The target was a thioredoxin homolog, and the binder was a nanobody.

Target sequence: MKQIHTYDELQTFLQKNEKALIYVMTTGCTVCHADYPKVKDIVANTHIPSIYLLADKIPEAAGQLSLFSSPVVILFNHEKEYHRQARILDFDMLKLRISQLLQEY

Starting nanobody: QWQLVESGGGLVQAGGSLRLSCTASGFSISGNNLAWYRQTAGNEREWVAFINTGGSAGYAKSVKGRFTISRDNAKNTVYLQMNSLKPEDTAVYYCATDREEDGYFSAYPYWGQGTPVTVSS

In silico complex, binder last:
């Protein structure tokens, strides 16, 4: 999963990928690092385009997407938020929502 | 019970300045990220400024260089200093913060009631 460092990179990624997953971390978030391998495995198995970012390093992204906590996982469909989870991630729900998203037009 | 109360809005001439305040009650802001949003009639809320717990700030392109977000954890208050105001800055301004979340569906901030700002030409 590739890291982005600016809000412009995030916007470019969403413009290029109709179906996308964003994984949001903050520096020093232990739960974020524990959950990262699980999100990475889901991404690998579903082939959904994905990136991660450190919200504390990108305040513009934090403001624009309302990234007030971590971890956050967001699914986008045509640049519009489709599904969001924060803090305590439900990986079974994430798998289900990704499957549904990939079947959408 | 968490509450955010915005104040300092009003009528100001273009080119003028205002300082908005947002005071929290029911929790300490020291562990929270804080932001300002604004909304005009018929439009979605627009992000204005964000400040994290470490004091790093970000601004929307339309206000960068004119607005400054700051926090005073001892007073449990976040500020928005608005300089060189334009008629386009006319909106209801809301502060927002992290909230306690019991699961993955509580990913959005807690909002105040808003303070109206009118910038006349």
């Amino acid at each position: 999963m590739k890291q982005i460092h600016t809000y412009d990179e995030l916007q470019t990624f969403l413009q290029k990928n109709e179906k996308a997953l964003i994984y949001v971390m903050t520096t020093g978030c232990t739960v974020c690092h524990a959950d990262y391998p699980k999100v990475k495995d889901i991404v690998a198995n579903t082939h959904i385009p994905s990136i991660y970012l450190l919200a504390d390093k990108i305040p513009e992204a934090a403001g624009q997407l309302s990234l007030f906590s971590s971890p956050v996982v967001i699914l986008f469909n045509h640049e519009k938020e489709y599904h969001r989870q924060a803090r305590i991630l439900d990986f079974d729900m994430l798998k289900l929502r990704i499957s549904q998203l990939l079947q959408e037009y | 019970q968490w509450q955010l109360v915005e104040s300092g809005g009003g009528l100001v001439q273009a080119g003028g300045s205002l300082r908005l305040s947002c005071t929290a009650s029911g929790f300490s802001i020291s562990g929270n990220n804080l932001a300002w949003y604004r909304q005009t009639a018929g439009n979605e809320r627009e992000w204005v400024a964000f400040i994290n717990t470490g004091g790093s700030a970000g601004y929307a392109k339309s206000v960068k260089g004119r607005f400054t977000i700051s926090r005073d954890n001892a007073k449990n208050t976040v500020y928005l200093q608005m300089n060189s105001l334009k008629p386009e800055d006319t909106a209801v301004y809301y502060c927002a913060t992290d909230r306690e979340e019991d699961g993955y569906f509580s990913a959005y901030p807690y909002w105040g009631q808003g303070t109206p700002v009118t910038v006349s030409s």

The site comprised target helix residues Asp56, Pro59, Glu60 and Ala62 to Gln64, a loop from Ser66 to Ser69, strand residues Glu81 and Arg84 to Ala86, and loop residue Arg87. Numbering is sequential along each chain and follows no antibody scheme. All structures and binding effects described here were computed, and none was measured.

Initially, nanobody residues Ala35, Tyr37, Phe50, Asp98 and Pro109 surrounded target Phe68, whose backbone was hydrogen-bonded to nanobody Asn33. Framework Trp47 lay against the target helix, and CDR3 met the strands. Each candidate introduced mutations into the best nanobody so far, termed the reference.

## Candidate 1

A57L/G58Y/Y104D was predicted to bind much more weakly than the starting design. Nanobody Ala57 and Gly58 in CDR2 had grazed target Pro59, while Tyr104 in CDR3 had no stable partner. The mutant could not be placed reliably, so crowding by the larger CDR2 side chains is only a possibility.

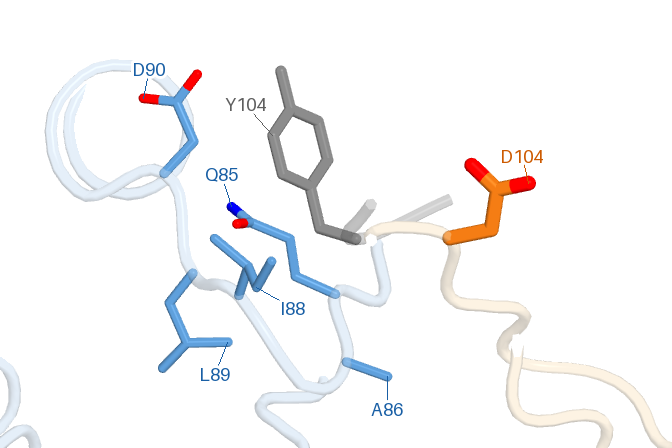
Y104D overlaid on the reference pose near target Gln85, Ala86 and Ile88, with the old side chain gray, the new one orange and target residues blue. Throughout, dashed lines are the polar contacts of just the one model drawn; the text goes by what most predictions agree on, which may be fewer bonds.

## Candidate 2

The calculation strongly disfavored D98F/Y104W/Y108S, all in CDR3, and gave no dependable complex. Nanobody Asp98 had contacted target Phe68, and Tyr108 had hydrogen-bonded to target Glu81 while resting against Arg84. Serine probably could not reach as far, although its effect was not isolated.

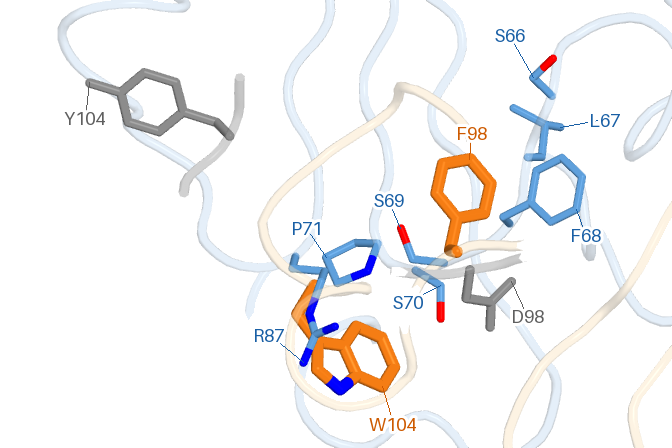
Y104W and D98F overlaid on the reference pose near target Phe68, Ser69 and Arg87.

## Candidate 3

Predicted binding was far weaker for N32Y/N33F/D98E/A107V, whose orientation remained uncertain. The mutations enlarged three contacting residues: Asn33 in CDR1 and Asp98, both at target Phe68, and Ala107 at target Arg84. The added bulk may have fitted poorly.

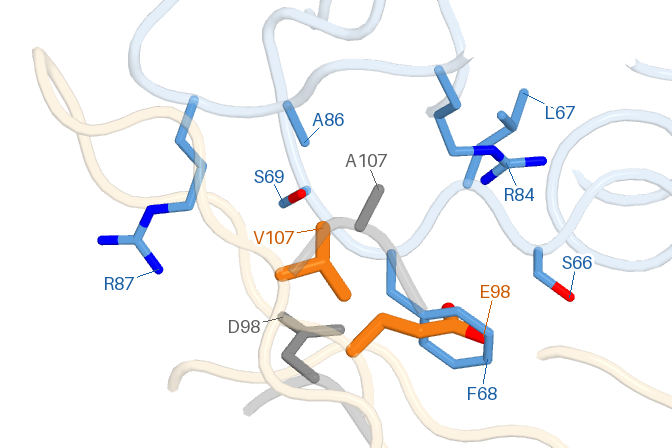
A107V and D98E overlaid on the reference pose near target Phe68, Arg84 and Arg87.

## Candidate 4

A57V was predicted to bind more tightly and became the reference. Valine added nonpolar surface to CDR2 but, like alanine, only brushed target Pro59. The contacts did not explain the gain.

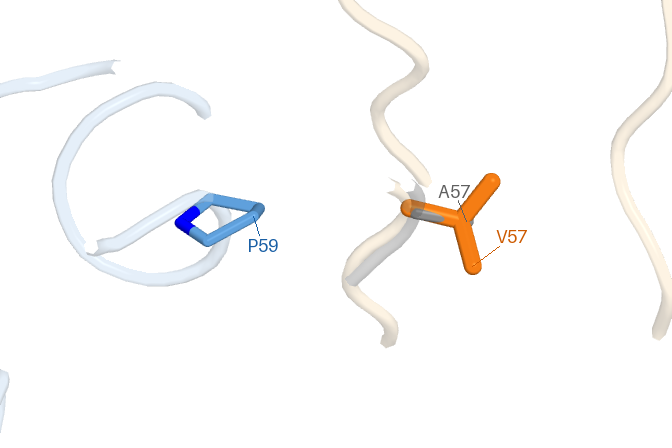
A57V beside target Pro59.

## Candidate 5

N33D/L34M/V57A was predicted to diminish binding sharply, and no reliable arrangement emerged. Nanobody Asn33 had contacted target Phe68, with Leu34 marginally involved. A charge beside that hydrophobic residue may have been costly, but the candidate also gave up the favorable Val57.

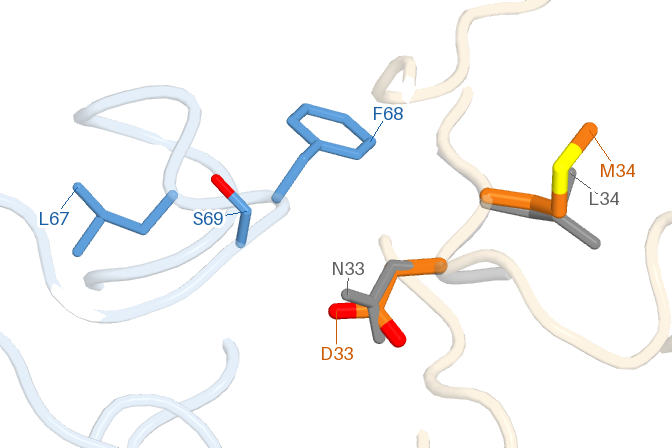
N33D and L34M overlaid on the reference pose near target Leu67, Phe68 and Ser69.

## Candidate 6

E100G/A107L was strongly disfavored by the calculation. In CDR3, Glu100 had lacked a consistent contact, whereas Ala107 had lain against target Arg84 and hydrogen-bonded to it through the nanobody backbone. Leucine might obstruct so close an approach, and glycine might loosen the loop, but no trustworthy structure was available to check.

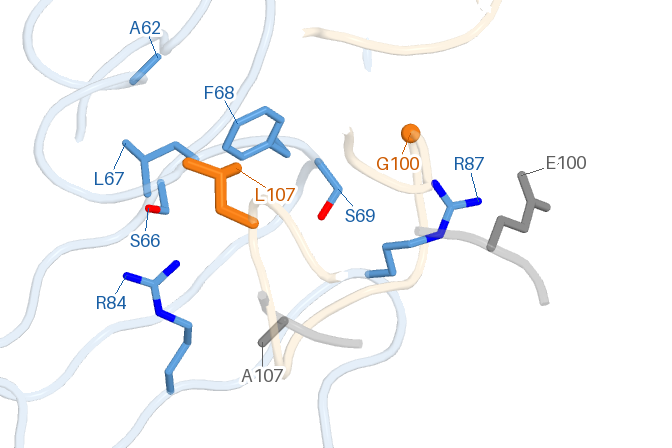
A107L and E100G overlaid on the reference pose near target Phe68, Arg84 and Arg87.

## Candidate 7

With S56R/D98V/A107D, predicted binding was much weaker. Nanobody Ser56 had skimmed target Asp56 and Pro59, while the other two positions had contacted target Phe68 and Arg84. Aspartate near an arginine might seem complementary, yet no credible complex formed to support that pairing.

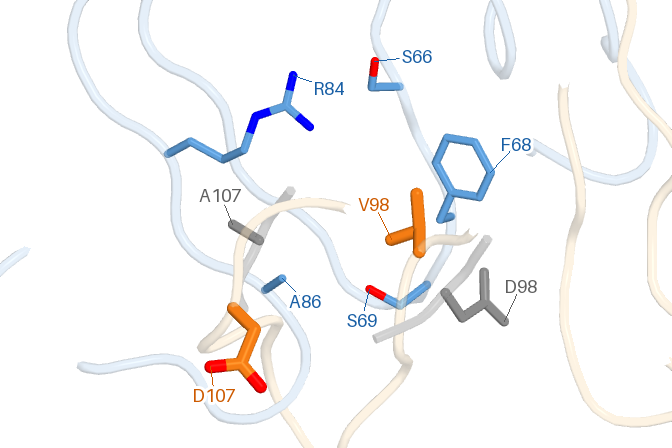
A107D and D98V overlaid on the reference pose near target Phe68 and Arg84.

## Candidate 8

F50A/D98R/F105E was predicted to bind far more weakly, with no well-defined binding mode. It removed two nanobody rings: Phe50 in CDR2 had covered target Ala62, Gly63 and Phe68, and Phe105 in CDR3 had leaned on target Arg87. Lost packing is a plausible cause.

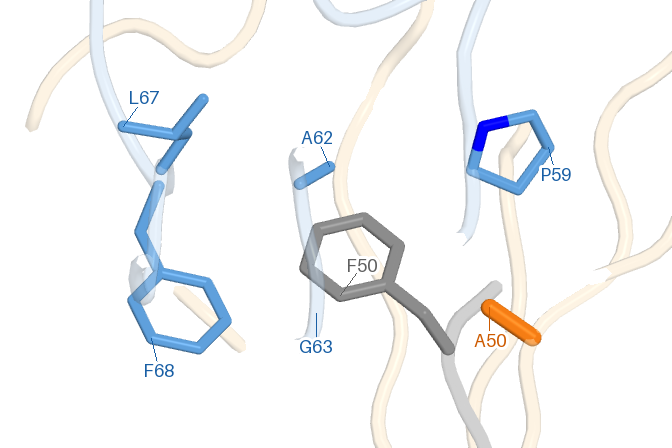
F50A beside target Ala62, Gly63 and Phe68.

## Candidate 9

S56V/G58A/Y108K left predicted binding essentially unchanged and was not retained. Nanobody Ala58 gained packing against target Pro59 and Glu60, and Phe50 also reached Pro59. However, Lys108 lost the tyrosine's contacts with target Glu81 and Arg84, and nanobody Asn52 lost its hydrogen bond to the target Asp56 backbone. Gains and losses may have cancelled.

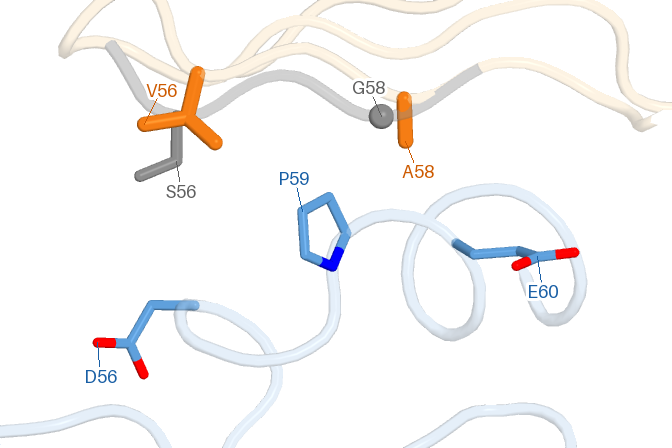
G58A and S56V beside target Asp56, Pro59 and Glu60.

## Candidate 10

F50E alone was predicted to diminish binding greatly, leaving the nanobody without a convincing placement. The ring had covered a nonpolar patch formed by target Ala62, Gly63 and Phe68. Glutamate would sacrifice that packing and bury an unpaired charge, a likely reason for the result.

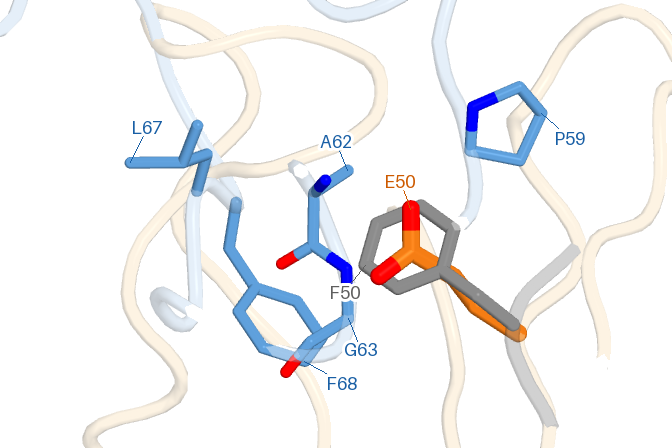
F50E overlaid on the reference pose near target Ala62, Gly63 and Phe68.

## Candidate 11

The calculation heavily disfavored N32R/N33Y/L34M/V57A. As in candidate 3, an aromatic residue replaced nanobody Asn33 beside target Phe68, and the complex was poorly defined. Space there may be limited, although the other mutations, including the loss of Val57, prevented attribution.

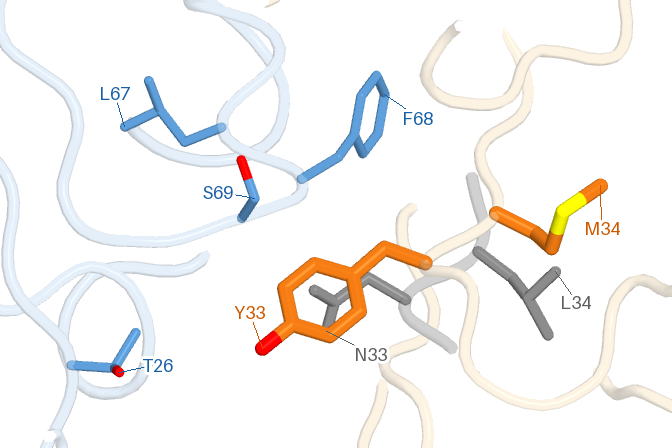
N33Y and L34M near target Thr26, Leu67, Phe68 and Ser69.

## Candidate 12

Predicted binding was stronger for N33P/V57I, which became the reference. Nanobody Pro33 gave up the hydrogen bond to the target Phe68 backbone but still packed against that residue, now joined by nanobody Ala96. Ile57 remained at the fringe of target Pro59. The hydrogen bond thus appeared dispensable, perhaps because compact, nonpolar proline suited the neighboring ring.

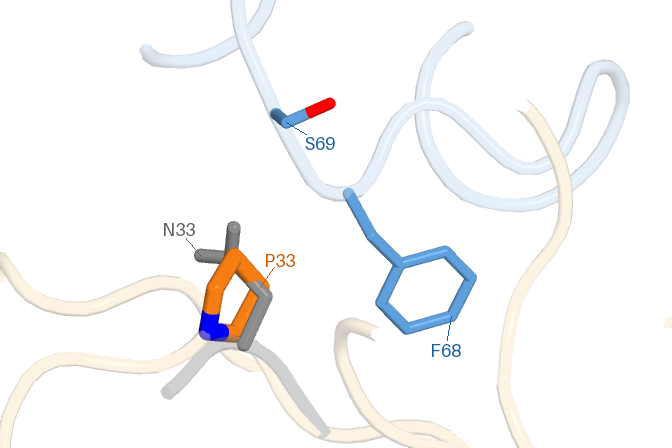
N33P beside target Phe68 and Ser69.

## Candidate 13

N32R/F50Y/I57V/D98R was predicted to boost binding and was carried forward. Nanobody Tyr50 preserved the ring's contacts, extended to target Pro59 and hydrogen-bonded to the target Leu67 backbone. Arg32 found no lasting partner, and Val57 stayed peripheral.

Nanobody Arg98 lay against target Phe68 and Ser69, but brought a like charge near target Arg87, with which Asp98 had by then formed a salt bridge. Nanobody Ala107 gained contact with target Ala86, while Ala96 and Phe105 lost their packing and Tyr108 its hydrogen bond to target Glu81. The new contacts may have outweighed these costs. Both arginines had appeared in disfavored candidates, showing that a combination's outcome need not apply to each member.

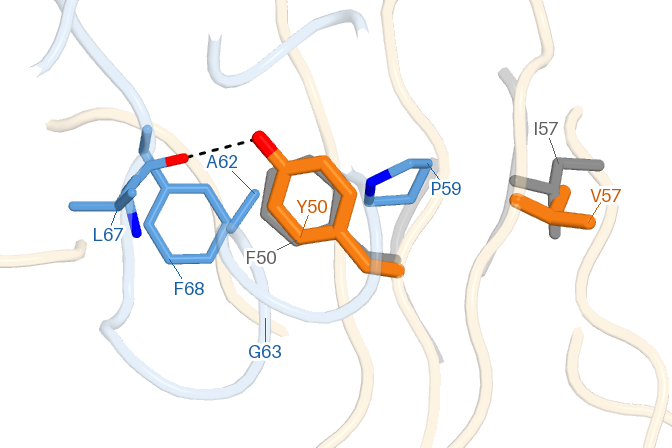
F50Y and I57V beside target Pro59, Leu67 and Phe68.

## Candidate 14

Y50W/S56D/G58A was favored by the calculation and became the reference. Nanobody Trp50 lost the hydrogen bond to target Leu67 but covered Pro59, Ala62, Gly63 and Phe68 with a larger ring system. The Ala58 methyl again met target Pro59 and Glu60, while nanobody Asp56 made only glancing contact. Nanobody Ala96 returned to target Phe68, and Arg98 was no longer close to target Arg87. Fuller packing and reduced repulsion could both have contributed.

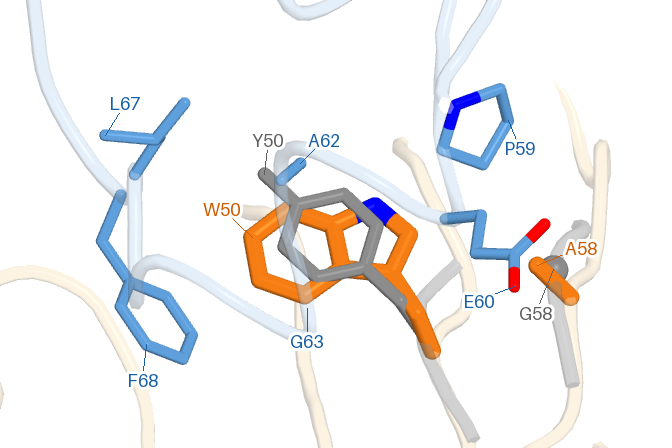
Y50W and G58A beside target Pro59, Glu60, Ala62, Gly63 and Phe68.

## Candidate 15

L34E/W50F/A96L/D102F was predicted to bind much more weakly. Nanobody Phe50 did not reach target Pro59, and Phe102 exchanged the aspartate's salt bridge with target Arg87 for packing against Ile88. Leu96 still touched target Phe68, but nanobody Tyr37 and Pro109 no longer did, suggesting a distorted pocket. Nanobody Arg98 shifted from target Ser69 to a hydrogen bond with Ser66, near the like-charged Arg84. Glu34 made no stable contact and placed a charge at a position that usually faces the nanobody core.

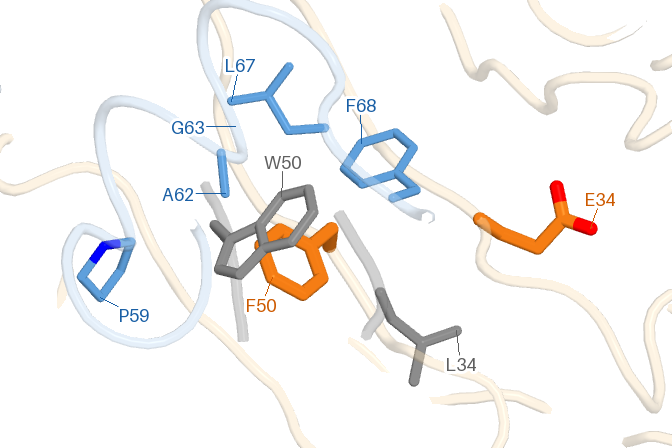
W50F and L34E near target Pro59, Ala62, Gly63 and Phe68.

## Candidate 16

For P33E/N52R, predicted binding was far weaker and the geometry unresolved. Nanobody Pro33 had rested on target Phe68, and Asn52 had only just reached target Asp56. As in candidate 5, an acidic residue beside Phe68 may have been unfavorable, and any attraction of Arg52 to target Asp56 did not compensate.

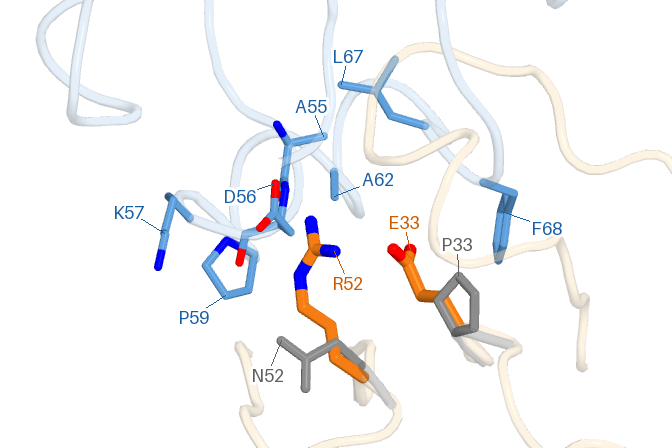
P33E and N52R overlaid on the reference pose near target Asp56, Pro59 and Phe68.

## Candidate 17

T97V/R98Q/S106N was predicted to diminish binding and was not kept. Nanobody Val97 remained marginal, and Gln98 preserved the contacts with target Phe68 and Ser69. Asn106 lost the serine's hydrogen bond to the target Ala86 backbone, the most visible possible cause, although it was not tested alone.

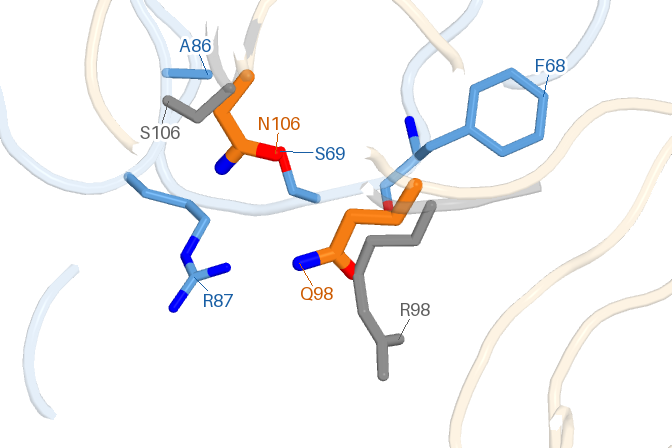
R98Q and S106N beside target Phe68, Ser69, Ala86 and Arg87.

## Final design and target preferences

Candidate 14 was the best overall and was predicted to bind far more tightly than the starting nanobody. It carried N32R/N33P/F50W/S56D/A57V/G58A/D98R.

Final sequence: QWQLVESGGGLVQAGGSLRLSCTASGFSISGRPLAWYRQTAGNEREWVAWINTGGDVAYAKSVKGRFTISRDNAKNTVYLQMNSLKPEDTAVYYCATRREEDGYFSAYPYWGQGTPVTVSS

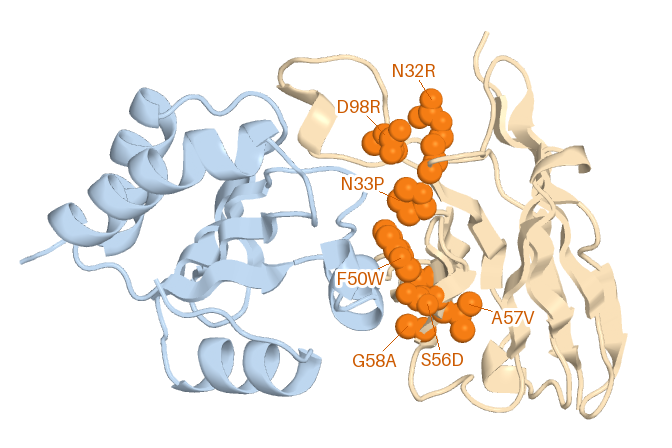
The final complex, with the target pale blue, the nanobody pale orange and side chains that differ from the start as orange spheres.

The predictions favored enclosing target Phe68 with nanobody Pro33, Ala35, Tyr37, Trp50, Ala96, Arg98 and Pro109, with Tyr37 also hydrogen-bonding to target Ser66 and the Gly63 backbone. Along the target helix, they favored nanobody Trp47, a large aromatic residue at 50 and alanine at 58. Valine at 57 was the only gain isolated by a single mutation. Toward target Arg84 to Arg87, the favored CDR3 retained a small Ala107, a hydrogen-bonding Ser106, an acidic Asp102 paired with Arg87, and a backbone hydrogen bond from Glu100.

The clearest change to avoid was glutamate in place of the aromatic ring at nanobody position 50. The predictions also disfavored acidic or aromatic residues at 33, larger residues at 96 or 107, and loss of the polar contacts at 102 and 106, although each of these was seen only alongside other mutations.